# Fitting a nanobody to a Botrytis Copia-like domain

The surface this nanobody covers is made of helices and neighboring loops, with acidic side chains scattered among tyrosines and small nonpolar patches. It belongs to a retrotransposon Copia-like N-terminal domain-containing protein from Botrytis.

Target sequence: MDSEISFIPEALKGRSNYMEWKYRSEIYLGINGFMTYIDGTEAPPNKALYTNSKGEFLSRELAITYNDNLSEYHRDERKALGAVQSITSSDLVGRFMDKKTAKDLWDSINKVYGESFTK

Starting nanobody: QVQLQESGGGLVQAGGSLRLSCAASERLNLLKRVGWFRQGPGKEREFAAAISRSGAYTYYADSVKGRFTISRDNDKNTVYLQMNSLKPDDTAVYYCAAERTGKGGVYFREESYDYWGQGTQVTVSS

In silico complex, binder last:
């Protein structure tokens, strides 16, 4: 996939740049098609569309289609994860190393830094 | 919503070539699969070709395999259908269709595609 990446936002450094970071990063992730892997829009293909009630594929063509769709999903999800990592400073990425998906990483960052809007 | 616009149709002699274009109003990386369907005179619309979001997987109806090539150019936000060795039976209105995000449908089924263009006429004379 050849997508144009316009500007990568300044990496999150902490609370000091969180508000500007979030604004710019949501635009960046949205323009590049990564936000749908974060907001729950994308999911792995539903195997039930390709199989009978016993879980057997209805045809070889449908089995191939399912596996192709699954491979596409994983490829794009990994790119989304990499994109969120690239906008998080190396100091902070270490704190979230157990987050294995773009959604988990994004949600965890915003939970840590997004809950402090009060004075 | 996504708008799709086909172009490149026209009249061509049998054995000739045409290149169809499908321009999208959204970036292609915000769509999933893009496909081409065609409807000949007095016939039902049928699947012709499709390309996955990444471009890694292409699919063709048996009737066009080896003669048609689907491709995508994300920089130009366009999907192409190169049609070679055209036959009179290829005469049809060709429709571009795109699958929305969050959908993992089956490439040859019309219900898998959420956005459709208005079509472009291809006429192959003998």
């Amino acid at each position: 996939m050849d997508s144009e990446i316009s500007f990568i936002p300044e990496a999150l450094k902490g609370r000091s740049n969180y508000m500007e970071w979030k604004y710019r990063s949501e635009i960046y992730l949205g323009i590049n098609g990564f936000m749908t892997y974060i907001d729950g829009t994308e999911a792995p293909p539903n195997k039930a569309l390709y199989t009978n009630s016993k879980g057997e594929f209805l045809s070889r063509e449908l089995a191939i289609t399912y596996n192709d769709n699954l491979s596409e999903y994983h490829r794009d999800e990994r790119k989304a994860l990499g994109a969120v990592q690239s906008i998080t400073s190396s100091d902070l990425v270490g704190r979230f190393m157990d987050k294995k998906t773009a959604k988990d990483l994004w949600d965890s960052i915003n939970k840590v830094y997004g809950e402090s809007f009060t004075k | 919503q996504v708008q799709l616009q086909e172009s490149g149709g026209g009249l061509v002699q049998a054995g000739g070539s045409l290149r169809l274009s499908c321009a999208a109003s959204e970036r292609l990386n915000l769509l999933k699969r893009v496909g081409w369907f065609r409807q000949g005179p007095g016939k039902e619309r049928e699947f012709a070709a499709a390309i996955s979001r990444s471009g890694a997987y292409t699919y063709y109806a048996d009737s066009v395999k080896g003669r048609f090539t689907i491709s995508r150019d994300n920089d130009k936000n366009t999907v192409y259908l190169q049609m070679n060795s055209l036959k009179p039976d290829d005469t049809a209105v060709y429709y571009c269709a795109a699958e929305r995000t969050g959908k993992g449908g089956v490439y040859f089924r019309e219900e898998s595609y959420d956005y459709w263009g208005q079509g472009t006429q291809v006429t192959v004379s003998s």

Nothing here is measured: the structures are predictions, and every binding outcome is inferred from them. Residues are numbered sequentially along each chain, not by an antibody scheme. Each step edits the working design, the best nanobody so far, in its binding loops, CDR1 to CDR3.

## 1. What do R27Y and Y59F do?

In the binder, R27 rests against target I31, and Y59 hydrogen-bonds to target D68. The predicted effect is strongly negative, and no reliable binding pose emerges. Phenylalanine lacks the hydroxyl that bonds to D68, a plausible cost, though losing the arginine may matter too.

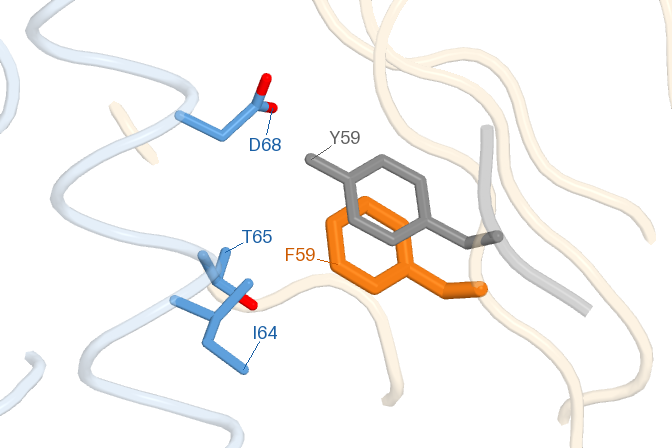
Y59F beside target I64, T65 and D68, with the old side chain gray, the new one orange and target residues blue. Dashes in these pictures mark polar contacts in a single prediction; the text follows the consensus of the predictions, so the two can differ.

## 2. How do S54Y and Y59M fare?

Binder S54 hydrogen-bonds to target E72 through both backbone and side chain, while Y59 bonds to target D68. Computed binding goes down sharply. The nanobody cannot be placed with confidence, perhaps because tyrosine crowds the serine's site and methionine cannot replace the bond to D68.

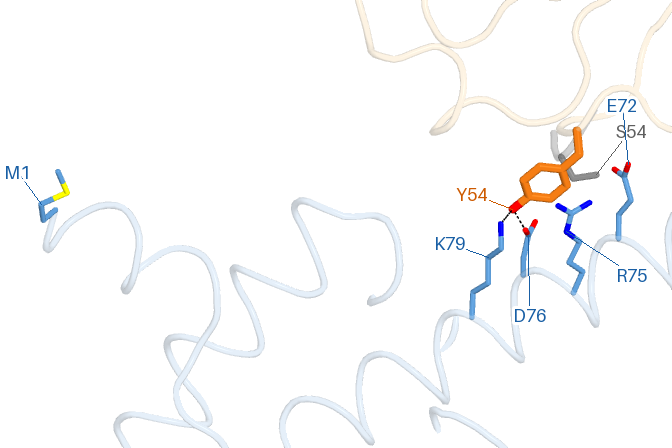
S54Y with target E72, R75 and D76.

## 3. What happens with G104W and V106G?

In CDR3, the G104 backbone bonds to target Y50 and N69, and V106 leans on target L62. The pair is computed to be unfavorable.

W104 keeps those bonds, adds others to target E42 and A43, and contacts a patch including P45 and Y73. However, G106 gives up L62, and binder G102 loses its backbone bond to E42. These losses may outweigh the tryptophan's gains.

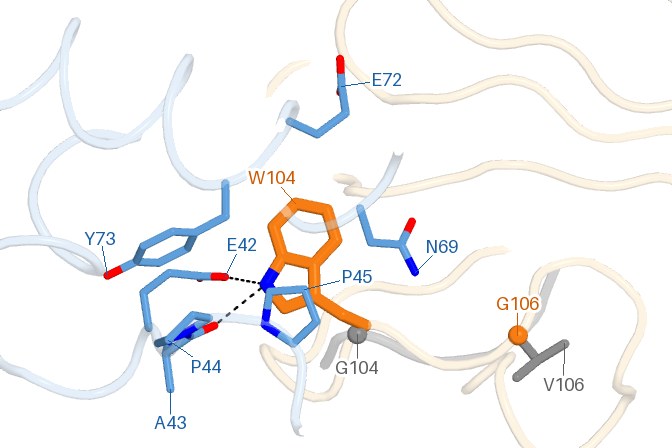
G104W and V106G, with target E42, A43, P45, N69 and Y73.

## 4. What comes of A56I and G104Y?

Binder A56 only grazes target E72 and R75, and G104 meets target Y50 and N69 through its backbone. Computed binding goes up, and both edits enter the working design.

I56 now lies against R75. Y104 settles on target P45, N69 and Y73 and hydrogen-bonds to the Y73 backbone. Both larger side chains seem to cover unused surface, though their contributions cannot be separated.

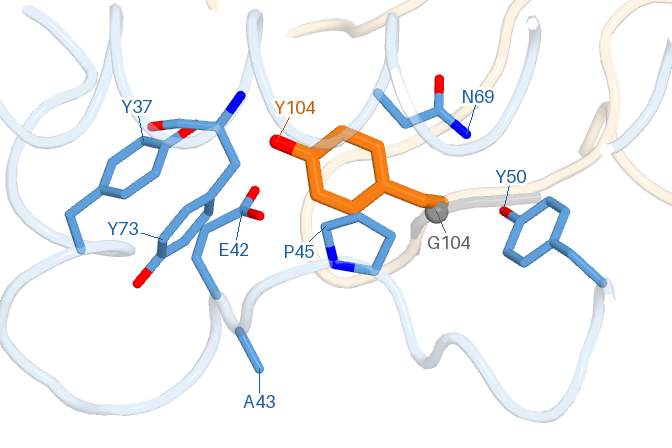
G104Y among target P45, Y50, N69 and Y73.

## 5. Where do S52F, R53K and Y104N lead?

Binder S52 and the R53 backbone bond to target E72, R53 pairs with target D76, and Y104 covers target P45, N69 and Y73. The combination is computed to be highly unfavorable.

K53 preserves the salt bridge, F52 contacts target D68, N69 and E72, and N104 still reaches P45. But binder positions 52, 53 and 54 all lose hydrogen bonds to E72, a likely source of harm.

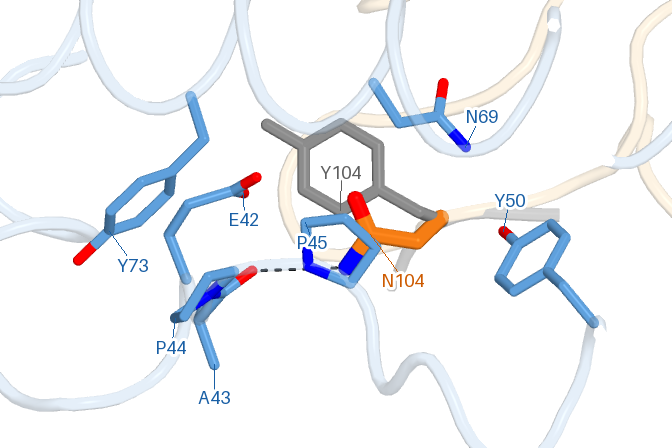
Y104N with target A43, P45, Y50 and Y73.

## 6. What about L30F and K103E?

Binder L30 brushes target G30, I31 and G33, while K103 has no regular partner. Computed binding is essentially unchanged, so neither edit is kept. F30 sits more firmly on I31 and G33, and E103 stays free. Binder S52 loses its bond to target E72, possibly offsetting the gains.

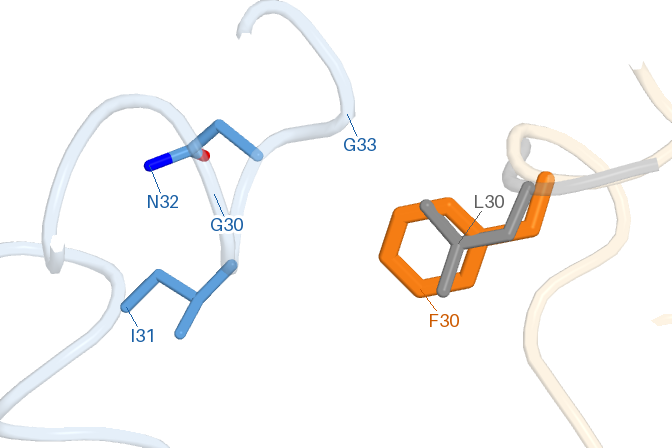
L30F next to target G30, I31, N32 and G33.

## 7. How do R33Y, I56V and R109I affect the fit?

Binder R33 hydrogen-bonds to target N69, I56 lies on target R75, and R109 skims target L62. The predicted effect is negative. Y33 still bonds to N69, but the shorter V56 scarcely reaches R75. Removing two positive charges may also hurt against this acidic surface.

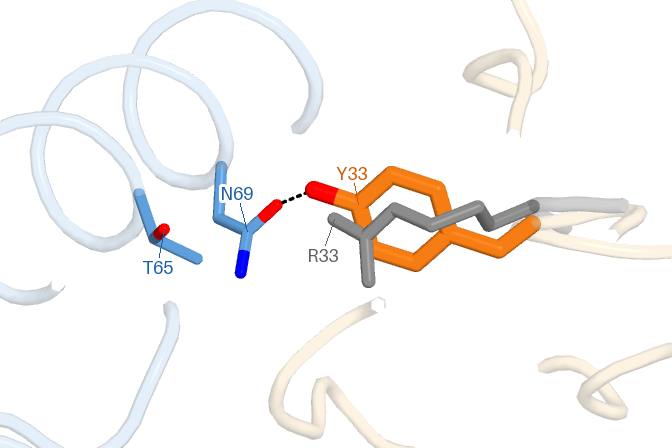
R33Y beside target T65 and N69.

## 8. What follows from Y104W, G105R and F108V?

In CDR3, Y104 bonds to the target Y73 backbone, G105 bonds to target Y50 and N69, and F108 touches target L62. Computed binding goes down.

W104 makes broad contact, but R105 loses Y50 and V108 leaves the interface. As in step 3, binder G102 loses its bond to target E42, suggesting that tryptophan displaces an existing interaction.

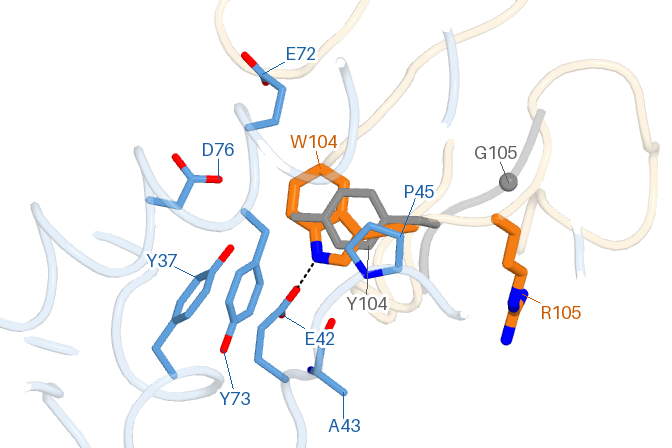
Y104W and G105R, with target E42, A43, P45 and Y73.

## 9. What do S54K and Y104L change?

Binder S54 bonds to target E72 and touches R75, while Y104 lies over target P45, N69 and Y73. These edits are computed to be very unfavorable. With no dependable pose, the cause is uncertain, but each removes a hydroxyl that bonds to the target.

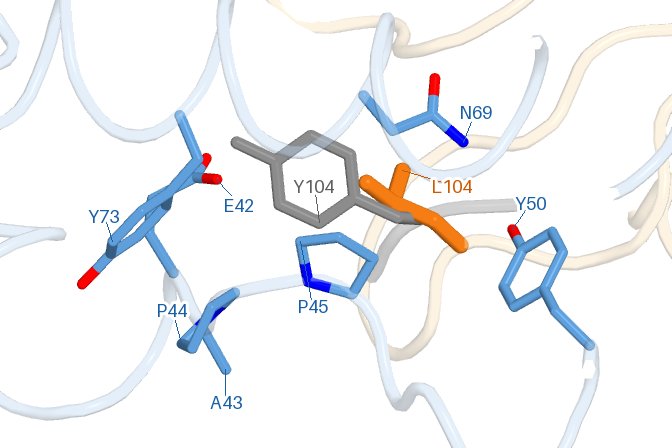
Y104L with target P45, N69 and Y73.

## 10. How do S52A and Y59R play out?

Binder S52 and Y59 hydrogen-bond to target E72 and D68, respectively. Here the predicted effect is negative. R59 forms a salt bridge with D68 and touches target I64, while A52 contacts E72 without bonding to it. The new charge pair apparently cannot make up for lost hydrogen bonds, including some in CDR3.

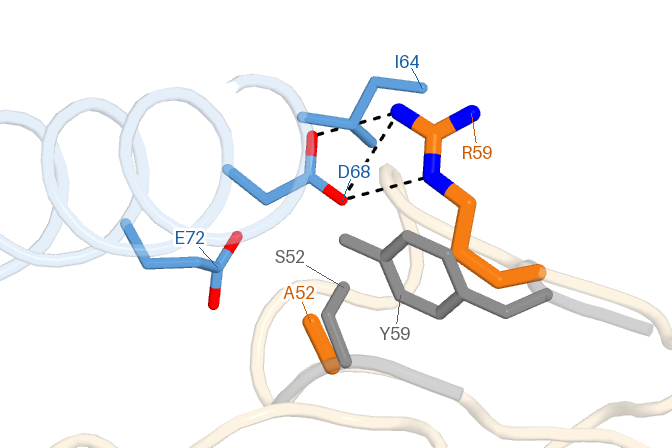
Y59R and S52A alongside target I64, D68 and E72.

## 11. What results from I56E, Y57F and Y104G?

Binder I56 touches target R75, Y57 spans target D68, S71 and E72, and Y104 covers the target's P45 patch. The predicted effect is roughly neutral, and the working design stands.

F57 keeps the same contacts, whereas G104 makes hardly any. E56 forms a salt bridge with R75, despite sitting near the like-charged E72, which may compensate for the missing ring at 104.

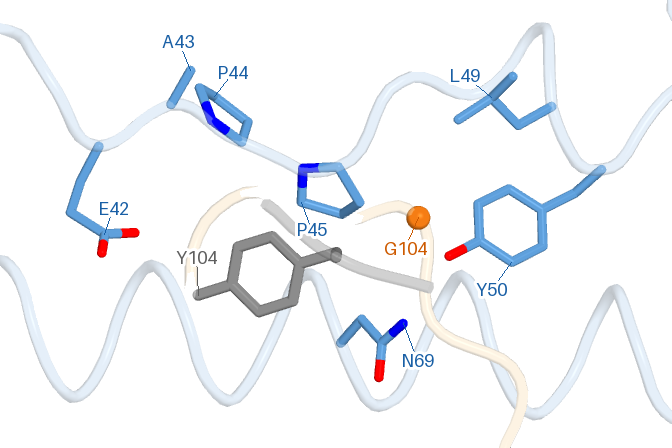
Y104G with target P45, L49, Y50 and N69.

## 12. What happens with R27N, L30I and K32T?

In CDR1, R27 bonds to the target I31 backbone, L30 lightly touches the same region, and K32 forms a salt bridge with target E42. The set is computed to be unfavorable. Neither N27 nor T32 holds a contact, and I30 only grazes target G33. The long, positive side chains probably supply useful reach and charge.

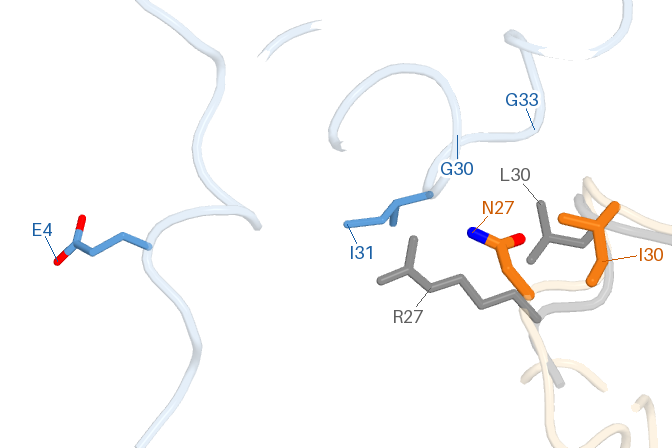
R27N and L30I, with target G30, I31 and G33.

## 13. How do R53Y, Y104M and Y107E fare?

Binder R53 pairs with target D76, Y104 bonds to the target Y73 backbone, and Y107 rests on target T65. Computed binding goes down steeply, leaving no trustworthy pose. Removing a salt-bridging arginine while adding an acid plausibly suits this acidic face poorly.

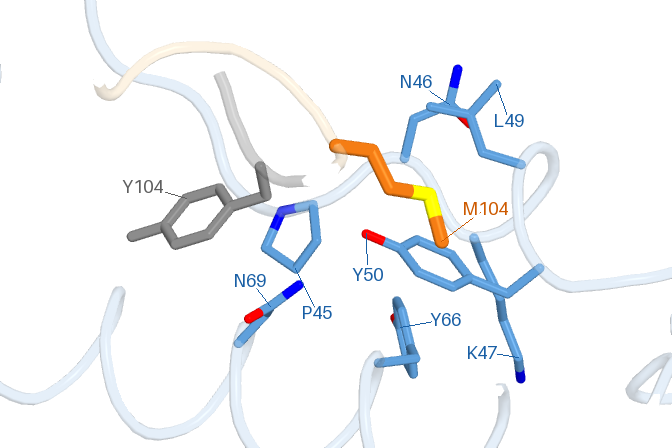
Y104M, laid onto the earlier design's pose, with target P45, Y50 and N69.

## 14. What do V34I, K103V and R109L do?

Binder V34 and K103 make no lasting target contact, and R109 only skims target L62. Computed binding stays about level, and the edits are dropped. V103 picks up target A43 and P45 as binder Y104 loses P45 and its bond to target Y73, which looks like an even trade.

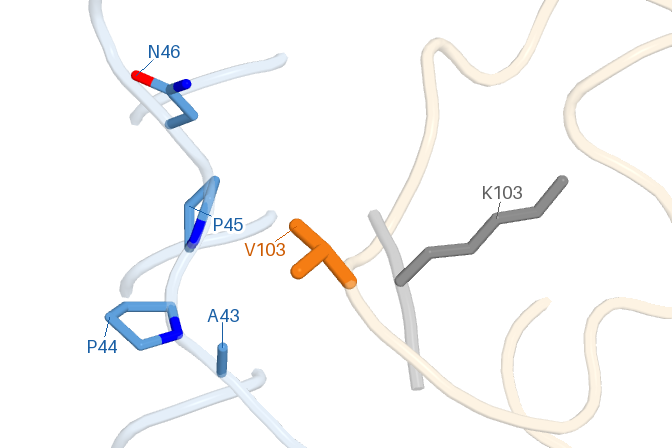
K103V beside target A43, P44, P45 and N46.

## 15. What comes of L30F and T101P?

Both binder residues make only glancing contact, L30 around target I31 and T101 with target T36 and E42. The pair is computed to be about neutral and is not kept. P101 rests on T36, while F30 this time finds no stable partner, suggesting that its contact in step 6 is easily lost.

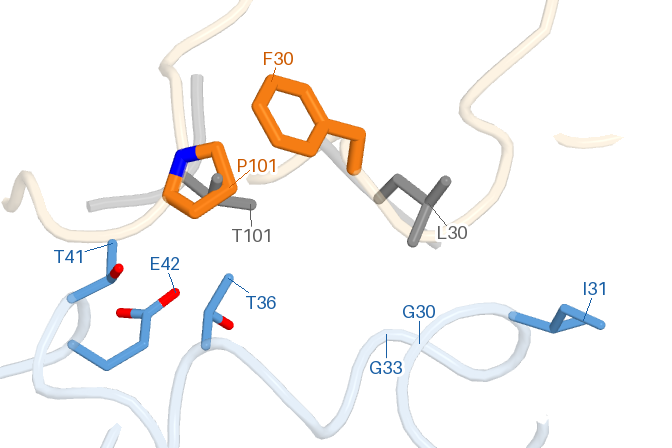
T101P and L30F, with target I31, G33, T36 and E42.

## 16. Where do T101Y, Y104V and Y107R lead?

In CDR3, T101 grazes target T36 and E42, Y104 covers the target's P45 patch, and Y107 touches target T65. The predicted effect is severely negative. No convincing pose remains to explain it, although adding bulk at 101 and removing two contacting rings could reshape the loop.

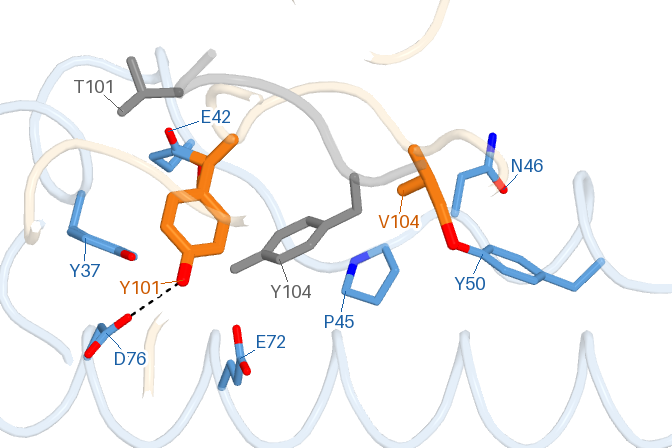
Y104V and T101Y, with target Y37, E42, P45 and Y50.

## 17. What about N29I, T101P and V106I?

Binder N29 just reaches target N32, T101 brushes target T36 and E42, and V106 sits on target Y50 and L62. The predicted effect is positive, and all three join the working design.

I29 now rests against N32, P101 meets T36, and I106 keeps valine's partners. Binder R53 also regains a bond to the target G33 backbone. Closer packing is the likely benefit, and since T101P brings no gain alongside L30F, the other edits probably contribute.

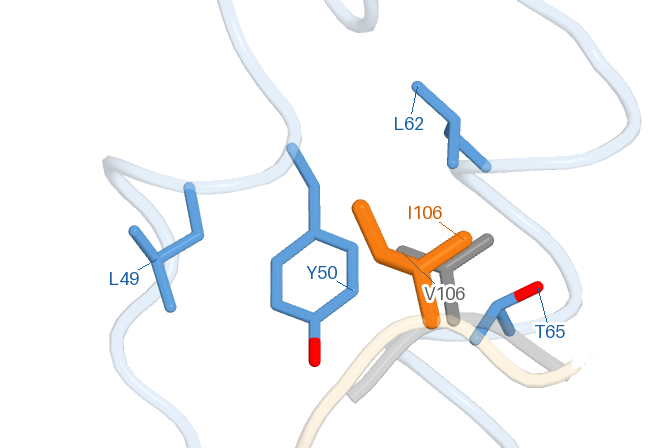
V106I among target L49, Y50, L62 and T65.

## 18. How do L30F, K103E and R109L play out?

Binder L30 lightly touches target G30, I31 and G33, K103 grazes target E42, and R109 has no steady partner. Computed binding holds about even, so the working design stays. F30 settles on I31 and G33, while binder R53 swaps its G33 bond for a salt bridge with E42. These shifts may cancel out.

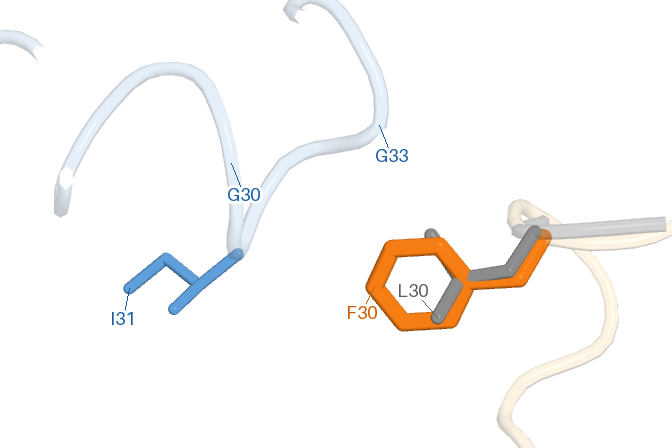
L30F with target G30, I31 and G33.

## The resulting nanobody and what this target wants

The best design comes from step 17 and carries N29I, A56I, T101P, G104Y and V106I. Its computed binding is far better than the starting nanobody's, with moderate confidence in the predicted interface.

Final sequence: QVQLQESGGGLVQAGGSLRLSCAASERLILLKRVGWFRQGPGKEREFAAAISRSGIYTYYADSVKGRFTISRDNDKNTVYLQMNSLKPDDTAVYYCAAERPGKYGIYFREESYDYWGQGTQVTVSS

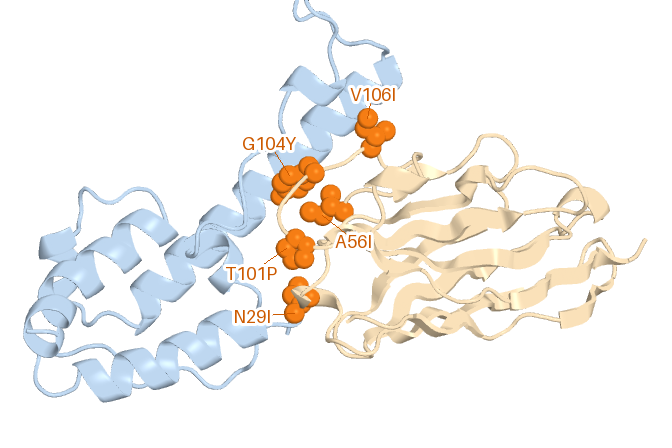
The whole final complex, with the target pale blue, the binder pale orange and side chains that differ from the start as orange spheres.

The predictions favor preserving polar partners for the target's acids: small hydroxyls at binder 52 and 54 for E72, tyrosine at 59 for D68, and positive side chains at 32 and 53 for E42 and D76.

Around these, they favor moderate nonpolar packing, with isoleucines at binder 29, 56 and 106, proline at 101, and rings retained at 57, 107 and 108. Tyrosine at 104 suits the target's P45 and Y73 patch, though glycine does about as well when accompanied by I56E and Y57F.

They disfavor combinations that put bulk in place of the serines at target E72, place tryptophan at binder 104, or shorten side chains already in contact. Because every edit comes with others, these preferences are firmer for the combinations than for any single residue.